Student: What surface of the target does this nanobody cover?

Tutor: One face of a helix, with neighbouring loops and strands, on a Bet v I/Major latex protein domain-containing protein from Malvaceae. All structures and binding effects discussed here are computed, and none is measured.

Student: The target sequence is: MAQLAKLEFQSEIRASADKVYDIFRRKMYLMPTICPQVVKDVKLVKGDWETPGSVRVWKYVAGNSESVRETVEAVDDRNKTVTFDALDGDVAKYYKTFKASVCVTANGQKSLAKWTLIYEKMNPNIPDPDRYLEIASVFNKSVEAYLLK

The starting nanobody is: QVQLQQSGGGLVQAGGSLRLSCAASGRTSGAFVFGWFRQAPGKEREFVGGILFYLGITTYADSVRGRFTISRDDAKATVYLQMNSLKPEDTAVYYCATDGGGGVDLGEEDMTIWGQGTQVTVSS

Here is the predicted structure of the unmutated complex.
Amino acid sequence: MAQLAKLEFQSEIRASADKVYDIFRRKMYLMPTICPQVVKDVKLVKGDWETPGSVRVWKYVAGNSESVRETVEAVDDRNKTVTFDALDGDVAKYYKTFKASVCVTANGQKSLAKWTLIYEKMNPNIPDPDRYLEIASVFNKSVEAYLLK
Amino acid sequence: QVQLQQSGGGLVQAGGSLRLSCAASGRTSGAFVFGWFRQAPGKEREFVGGILFYLGITTYADSVRGRFTISRDDAKATVYLQMNSLKPEDTAVYYCATDGGGGVDLGEEDMTIWGQGTQVTVSS
């Protein structure tokens, strides 16, 4: 098996797990509205917003403007987990493999959203993907702000 | 755990400039937001400005907007505070701070890791 690395971040969101998961699972088209400083556009290019195997193209800021084409690789609604796989784009210039998985668990009336980046670098000089984990942290905070309105 | 080492500071005439540095070392993963704070004698510590390190997005307190600039050097894991048009009321101990747990909030209460502080004195 190829040597895959992980980087994880989690934070509390002051909204129910169902509402938070619904955003990440079914409503990512909202991200340019929820998080406009980072996400400039998200377009569906195959499938629909709720079906695994759909393909989206994102335009976003990660230091510089970037683009990624990604698919929804796996959905586990029972455990409120969705996994996205980067197919090509700027991320693929640095990583042979790059996946992002979010798992949302209930914490009373609030939730905990855990992001896991799973990746393999093109070469050892490629930095760890901390900038994409920073985006995940901003996503959690922005989704919280959206849902508290 | 991430550690913050500050440098720069000192005595400067009003109208002058000074650059402060805040070098992060150790376990820097999860240190996404960096804040600059200051505390003048007899006053509470106050927010000066902050940066989302990888995204480069900055925010400033009204009292310093247009005079102070925050930047970073990714390769050196270092954040800078460039202070221009300094006034005597800018005299304070300046602190950099972060939250090594991956938070992105800039509140003083959100910061868990603090630099040692550096004195800036602006003479009239």

How do they meet?

Tutor: We number each chain sequentially, without an antibody scheme. In the binder's CDR1, Phe32 rests against target Leu133, Glu134 and Ser137. In CDR2, the backbones of Phe53, Tyr54 and Leu55 hydrogen-bond to target Glu134. In CDR3, Val104 lies against the helix and Asp105 forms a salt bridge with target Lys141. Each round mutates the incumbent, the best binder so far.

Student: What does G102N do in CDR3?

Tutor: Predicted binding is reduced, so the starting design stays. The Gly102 backbone hydrogen-bonds to target Ser137, whereas asparagine makes no lasting contact. Binder Leu52 also loses its packing against target Glu134. Glycine may allow a backbone shape or close approach that a side chain hinders.

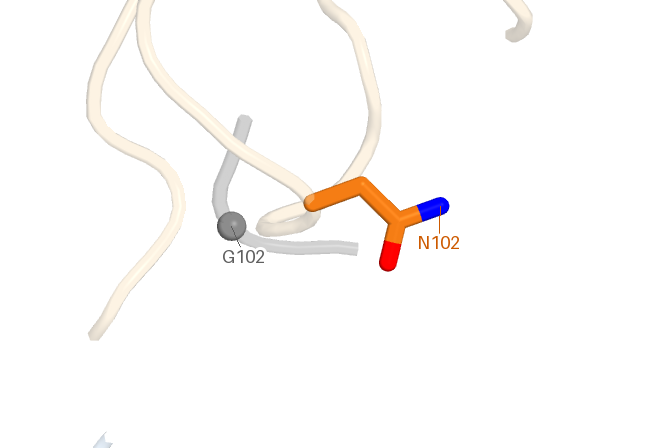
G102N, with the old binder laid onto the new pose, shows old in gray and new in orange; target residues, blue in close-ups, are too distant to draw here. Only one of the repeated predictions is pictured each time, with dashes for its possible hydrogen bonds; the text counts only contacts that most of the models share.

Student: And A31V/G100P?

Tutor: It comes out ahead in the prediction and becomes the incumbent. Neither position, in CDR1 and CDR3 respectively, steadily touches the target before or after. Binder Ser29 even loses its hydrogen bond to target Asp130, and binder Leu52 its packing against target Glu134. The contacts don't explain the gain; proline might stiffen the loop, but neither mutation is tested alone.

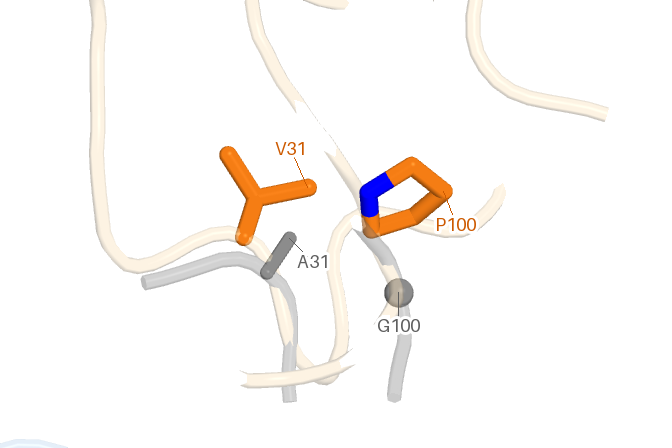
A31V/G100P, with no target residue near enough to draw.

Student: What about G30L in CDR1?

Tutor: Predicted affinity increases, and the mutation is kept. Where glycine has no stable contact, leucine grazes target Glu8 and Leu133, and binder Leu55 gains packing against target Arg131. A little extra nonpolar cover at the rim may help.

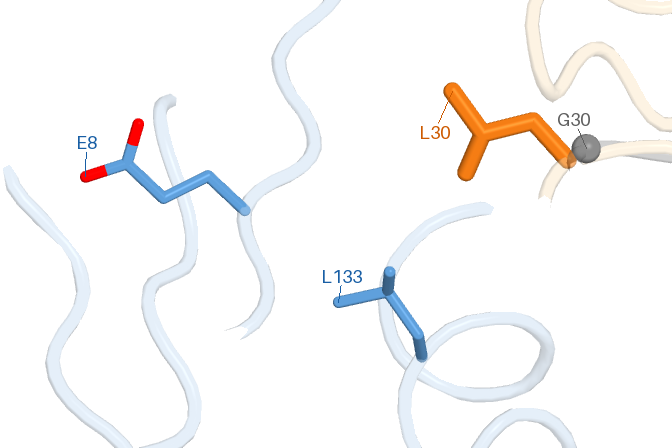
G30L beside target Glu8 and Leu133.

Student: How does F32L/G101N fare?

Tutor: It comes out behind in the prediction and is dropped. Binder Phe32 spans target Leu133, Glu134 and Ser137, but leucine reaches only Glu134. Binder position 101 brushes target Phe9 either way. Losing the broad ring is the likelier cause, though the pair isn't separated.

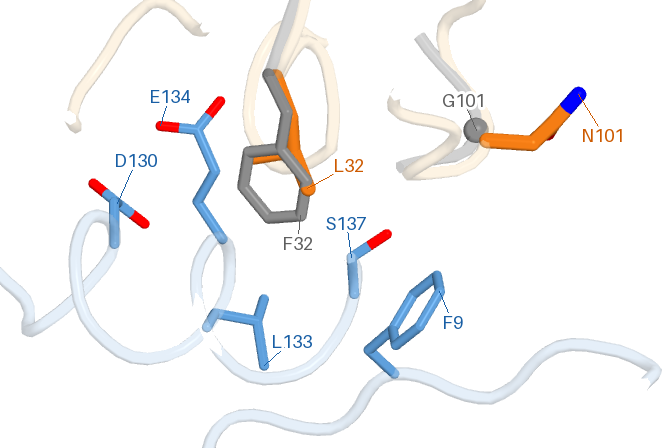
F32L/G101N with target Phe9, Leu133, Glu134 and Ser137.

Student: What happens with L55F in CDR2?

Tutor: Predicted affinity decreases sharply, so Leu55 stays. Leucine nestles against target Ala62, Arg131, Glu134 and Ile135, and shares a backbone-to-backbone hydrogen bond with target Gly63. Phenylalanine adds target Val38, Val61 and Val138 but gives up Arg131 and the Gly63 bond. Binder Asp105 also stops packing against target Lys141. The ring may displace the loop, so more nonpolar contact need not mean a better fit.

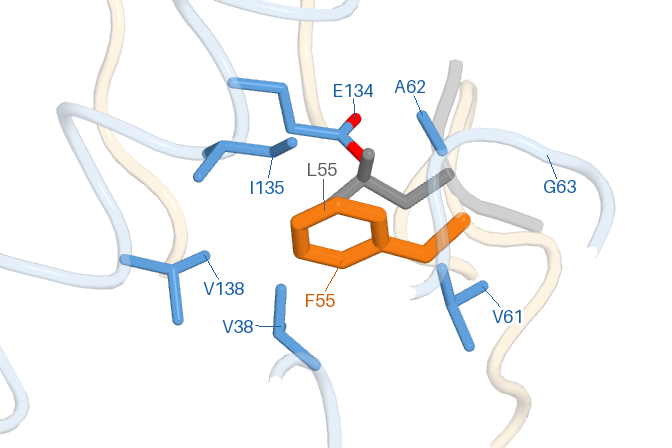
L55F among target Val38, Val61, Ala62, Gly63 and Glu134.

Student: And L30P/I57L/G102D, across the three loops?

Tutor: It falls far behind the incumbent in the prediction. Proline trades leucine's light contacts for target Asp130. Binder Ile57 reaches target Gln37, Val38 and Val61, while leucine retains only Gln37. Aspartate keeps the bond to target Ser137 and meets target Phe9, perhaps an awkward nonpolar neighbour for a charge. Any of these could contribute.

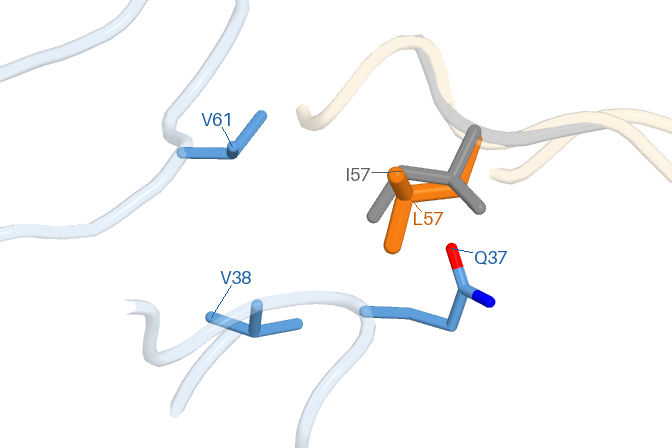
I57L with target Gln37, Val38 and Val61.

Student: What comes of F32G/V104D?

Tutor: Predicted binding is greatly reduced, and both are discarded. The variant cannot be placed reliably, so its contacts are unknown. In the incumbent, Phe32 covers the helix and Val104 sits against target Ser137, Val138 and Lys141. Removing the ring and putting a charge in valine's place plausibly weakens both nonpolar footholds.

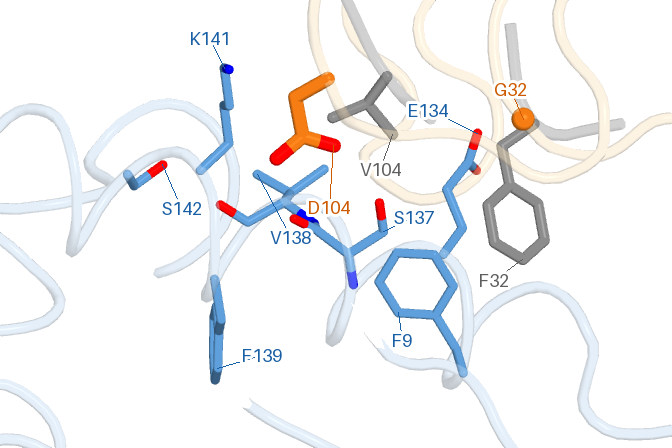
F32G/V104D laid onto the earlier design's pose, near target Glu134, Ser137, Val138 and Lys141.

Student: How about V33A/G103N/L106F?

Tutor: Predicted binding is improved, making this the incumbent. Binder position 33 loses a faint touch on target Glu134, position 103 still skims target Ser137, and position 106 has no persistent contact either way. Binder Leu55 and Ile57 lose packing against target Arg131 and Val61, respectively. These contacts don't account for the gain, and no single mutation can take credit.

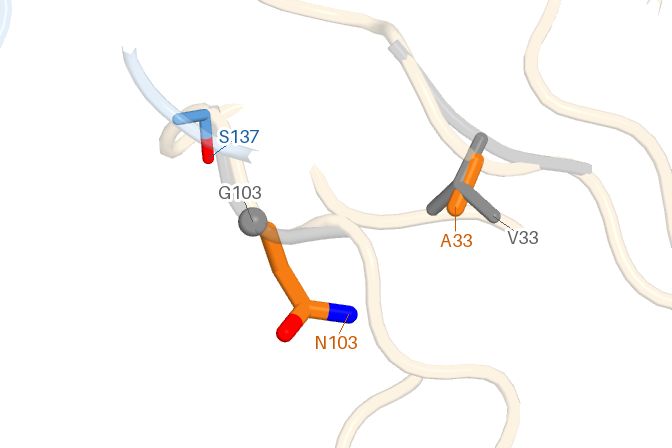
V33A/G103N with target Ser137.

Student: What does Y54R/I57W/G102M give?

Tutor: A large decrease in predicted affinity, so none is kept. Arginine preserves tyrosine's contacts and adds a salt bridge to target Glu134. Tryptophan meets target Gln37 as isoleucine does, and methionine adds target Phe9 while retaining the Ser137 bond. The contacts leave the loss unexplained, though the bulkier residues may strain the loops.

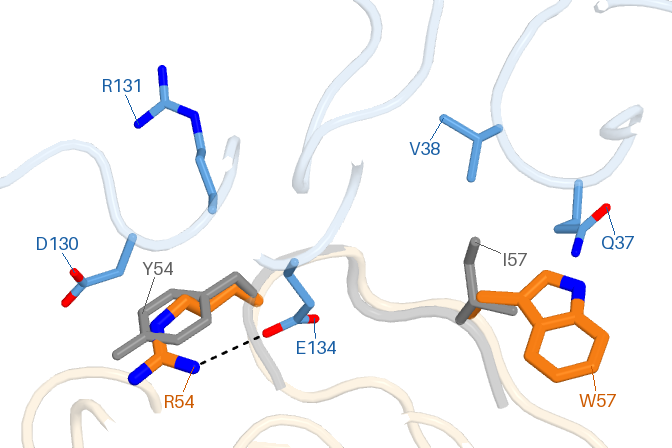
Y54R/I57W with target Gln37, Asp130, Arg131 and Glu134.

Student: And the round with L30G/L52G?

Tutor: It comes out far behind in the prediction, and both leucines stay. Binder Gly30 swaps light rim contacts for a backbone hydrogen bond to target Asp130, while position 52 stops grazing target Val138. Binder Tyr54 and Leu55 lose their backbone bonds to target Gly63, and binder Val104 its packing against Val138. The leucines may therefore help position their neighbours despite touching little themselves.

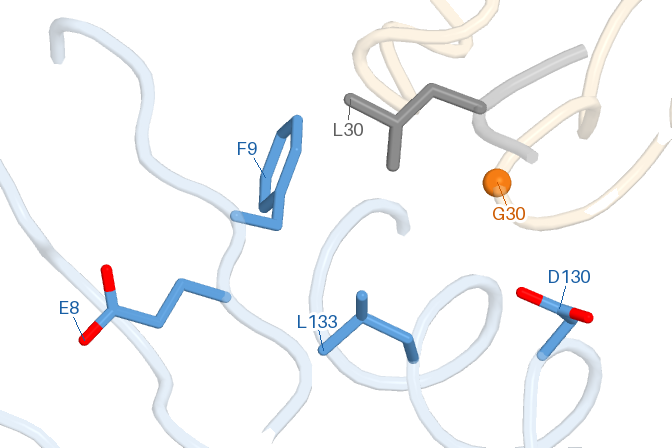
L30G with target Glu8, Phe9, Asp130 and Leu133.

Student: What about G102I alone?

Tutor: Predicted binding is strongly reduced, so glycine remains. Isoleucine keeps the backbone bond to target Ser137 and adds packing against target Phe9, while binder Ser29 and Tyr54 gain hydrogen bonds to target Asp130. Those gains don't explain the result. Together with G102N, it suggests that this position needs glycine's small size or backbone freedom.

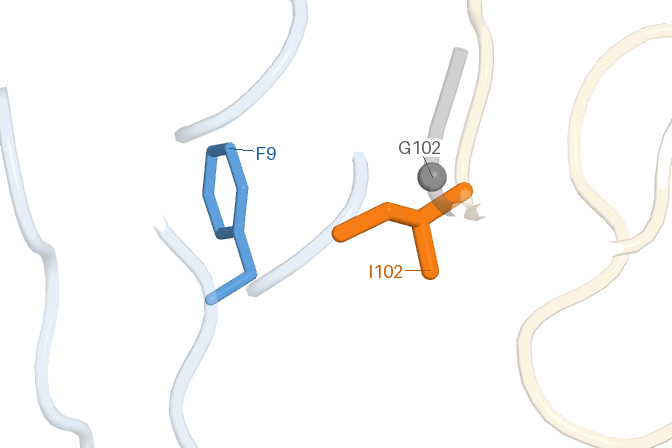
G102I beside target Phe9.

Student: Where does F32W/F53W/Y54R land?

Tutor: Far behind the incumbent in the prediction. Binder Trp32 keeps phenylalanine's contacts and adds target Phe9, and binder Arg54 gains a salt bridge to target Asp130. However, binder position 53 loses its backbone hydrogen bond to target Glu134. Disturbing the grip on that carboxylate may outweigh the additions, although the responsible mutation is uncertain.

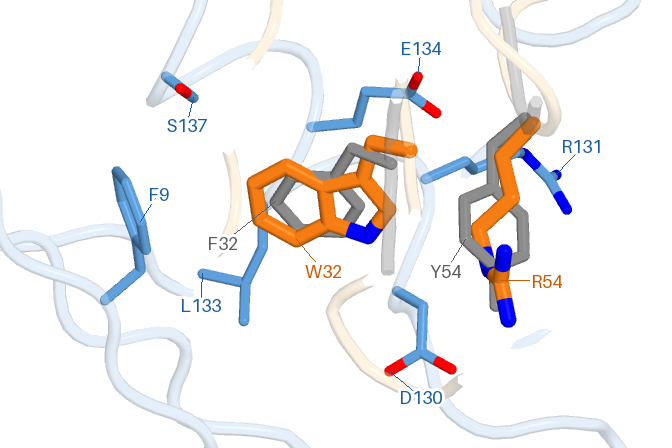
F32W/Y54R with target Phe9, Asp130, Leu133 and Glu134.

Student: How does L55Y compare?

Tutor: Predicted affinity decreases steeply, and leucine is retained. Tyrosine hydrogen-bonds to the backbone of target Gln37 and leans on Gln37, Val38 and Val61. Its backbone still holds target Glu134, but leucine's packing against Ala62, Glu134 and Ile135 disappears, along with the Gly63 bond. As with phenylalanine, the ring seems too large for leucine's niche.

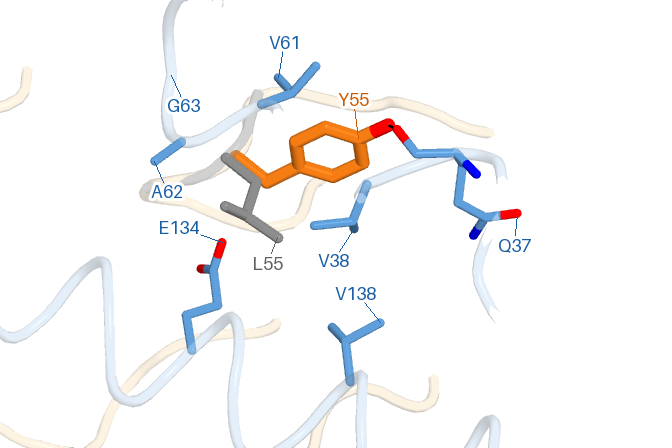
L55Y among target Gln37, Val38, Val61, Gly63 and Glu134.

Student: And F32L/L55P/G102Y?

Tutor: Predicted binding is much reduced, and the incumbent stands. No trustworthy arrangement emerges, so only the old contacts guide us. Proline lacks the backbone NH that binder Leu55 presumably offers target Glu134. The other mutations remove the ring lying on the helix and add bulk beside target Ser137, so all three are suspects.

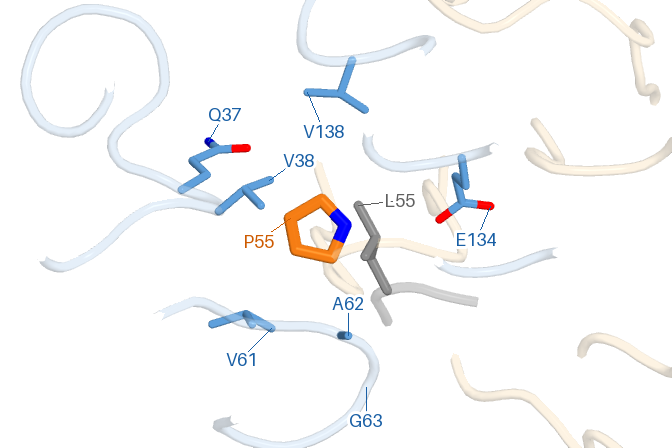
L55P laid onto the earlier design's pose, near target Ala62, Gly63 and Glu134.

Student: What is the effect of I57A/G102M?

Tutor: Predicted affinity decreases greatly, so neither carries forward. Alanine loses isoleucine's contact with target Gln37. Methionine again keeps the bond to target Ser137 and reaches Phe9. The cost could come from the shortened side chain, the replaced glycine, or both.

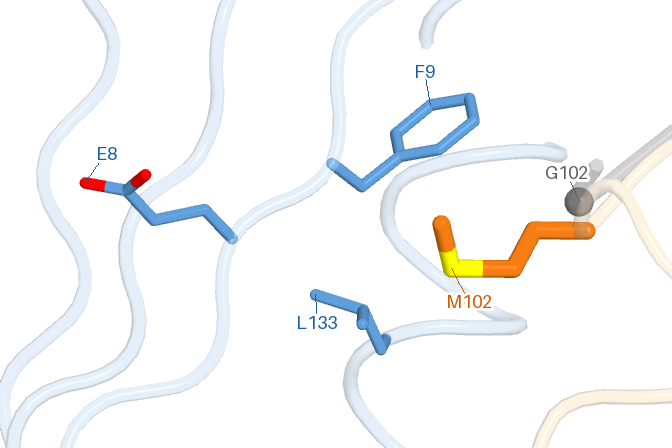
G102M with target Glu8, Phe9 and Leu133.

Student: What about L55V/V104K?

Tutor: The prediction puts it far behind the incumbent. Valine keeps the backbone bond to target Glu134 but exchanges leucine's packing and Gly63 bond for contact with target Val38. Binder Lys104 merely brushes target Lys141, where like charges may repel. Binder Gly102 also loses its bond to target Ser137, and binder Asp105 its packing against Lys141, suggesting that CDR3 loosens.

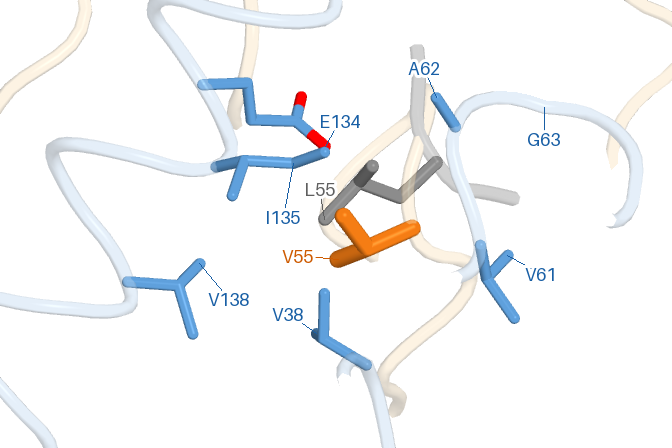
L55V with target Val38, Ala62, Gly63, Glu134 and Ile135.

Student: How does Y54I/L55R do?

Tutor: Predicted binding is heavily reduced, and the pair is set aside. Its placement is too uncertain to describe. The original residues both bond to target Gly63 and Glu134 while packing along the helix. Isoleucine's branching might distort that backbone, and arginine's length and charge probably suit leucine's niche poorly.

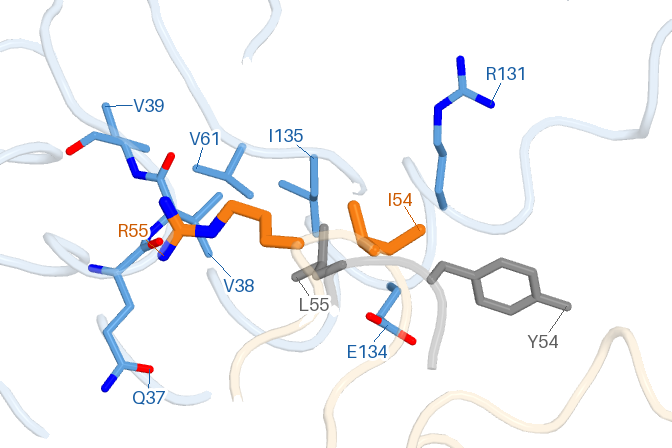
Y54I/L55R laid onto the earlier design's pose, near target Val61, Arg131, Glu134 and Ile135.

Student: And I57P/V104L?

Tutor: It comes out far behind in the prediction and is not adopted. Proline only skims target Gln37, where isoleucine packs. Leucine keeps valine's contacts with target Ser137 and Val138 but loses Lys141, against which binder Asp105 also stops packing. Proline may distort CDR2, or the longer leucine may shift CDR3.

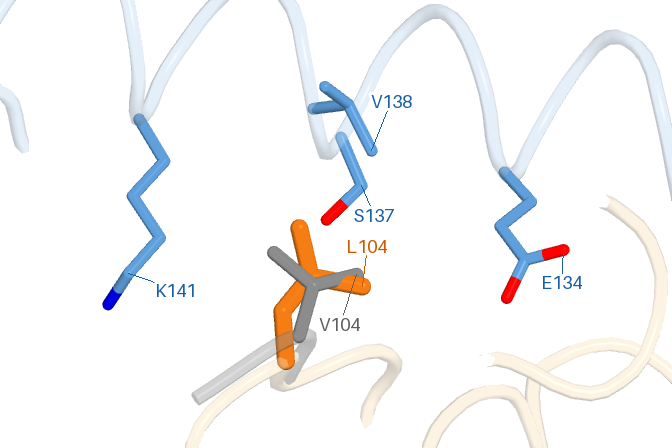
V104L with target Glu134, Ser137, Val138 and Lys141.

Student: Which design is best overall?

Tutor: The one carrying G30L/A31V/V33A/G100P/G103N/L106F, which is far ahead of the start in the prediction and has a confidently modelled interface. Its sequence is: QVQLQQSGGGLVQAGGSLRLSCAASGRTSLVFAFGWFRQAPGKEREFVGGILFYLGITTYADSVRGRFTISRDDAKATVYLQMNSLKPEDTAVYYCATDPGGNVDFGEEDMTIWGQGTQVTVSS

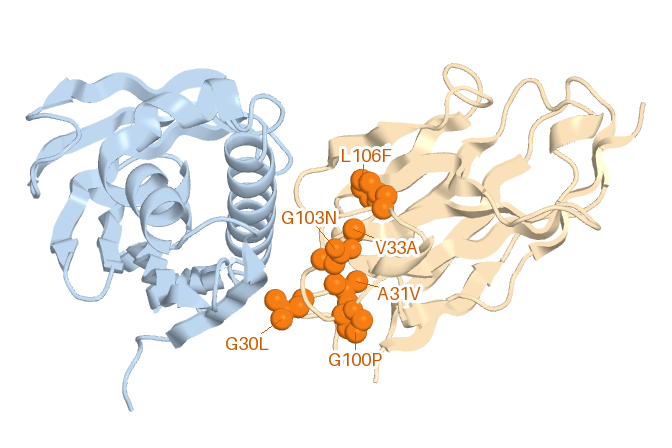
The whole final complex, with the target pale blue, the binder pale orange and side chains that differ from the start as orange spheres.

Student: So what does this target want from a binder?

Tutor: The predictions favor preserving the central contacts, with gains coming from CDR1 and CDR3 positions that touch the target lightly at most. In CDR2, they favor a backbone at positions 53 to 55 that holds target Glu134, with Tyr54 and Leu55 also bonded to target Gly63. Leucine suits binder position 55, where either aromatic replacement alone is very costly. In CDR3, they favor glycine at 102, bonded to target Ser137.

Evidence from combined mutations is less direct, but points to binder Phe32 lying across the helix, Ile57 against target Gln37, and a compact, nonpolar Val104 against target Val138. Binder Asp105, never varied, supplies the salt bridge to target Lys141. The predictions argue against rings at binder position 55, side chains at 102 and, more tentatively, shrinking 32 or placing charges at 55 and 104. They favor keeping the fit of these loops over adding contacts through bulkier side chains.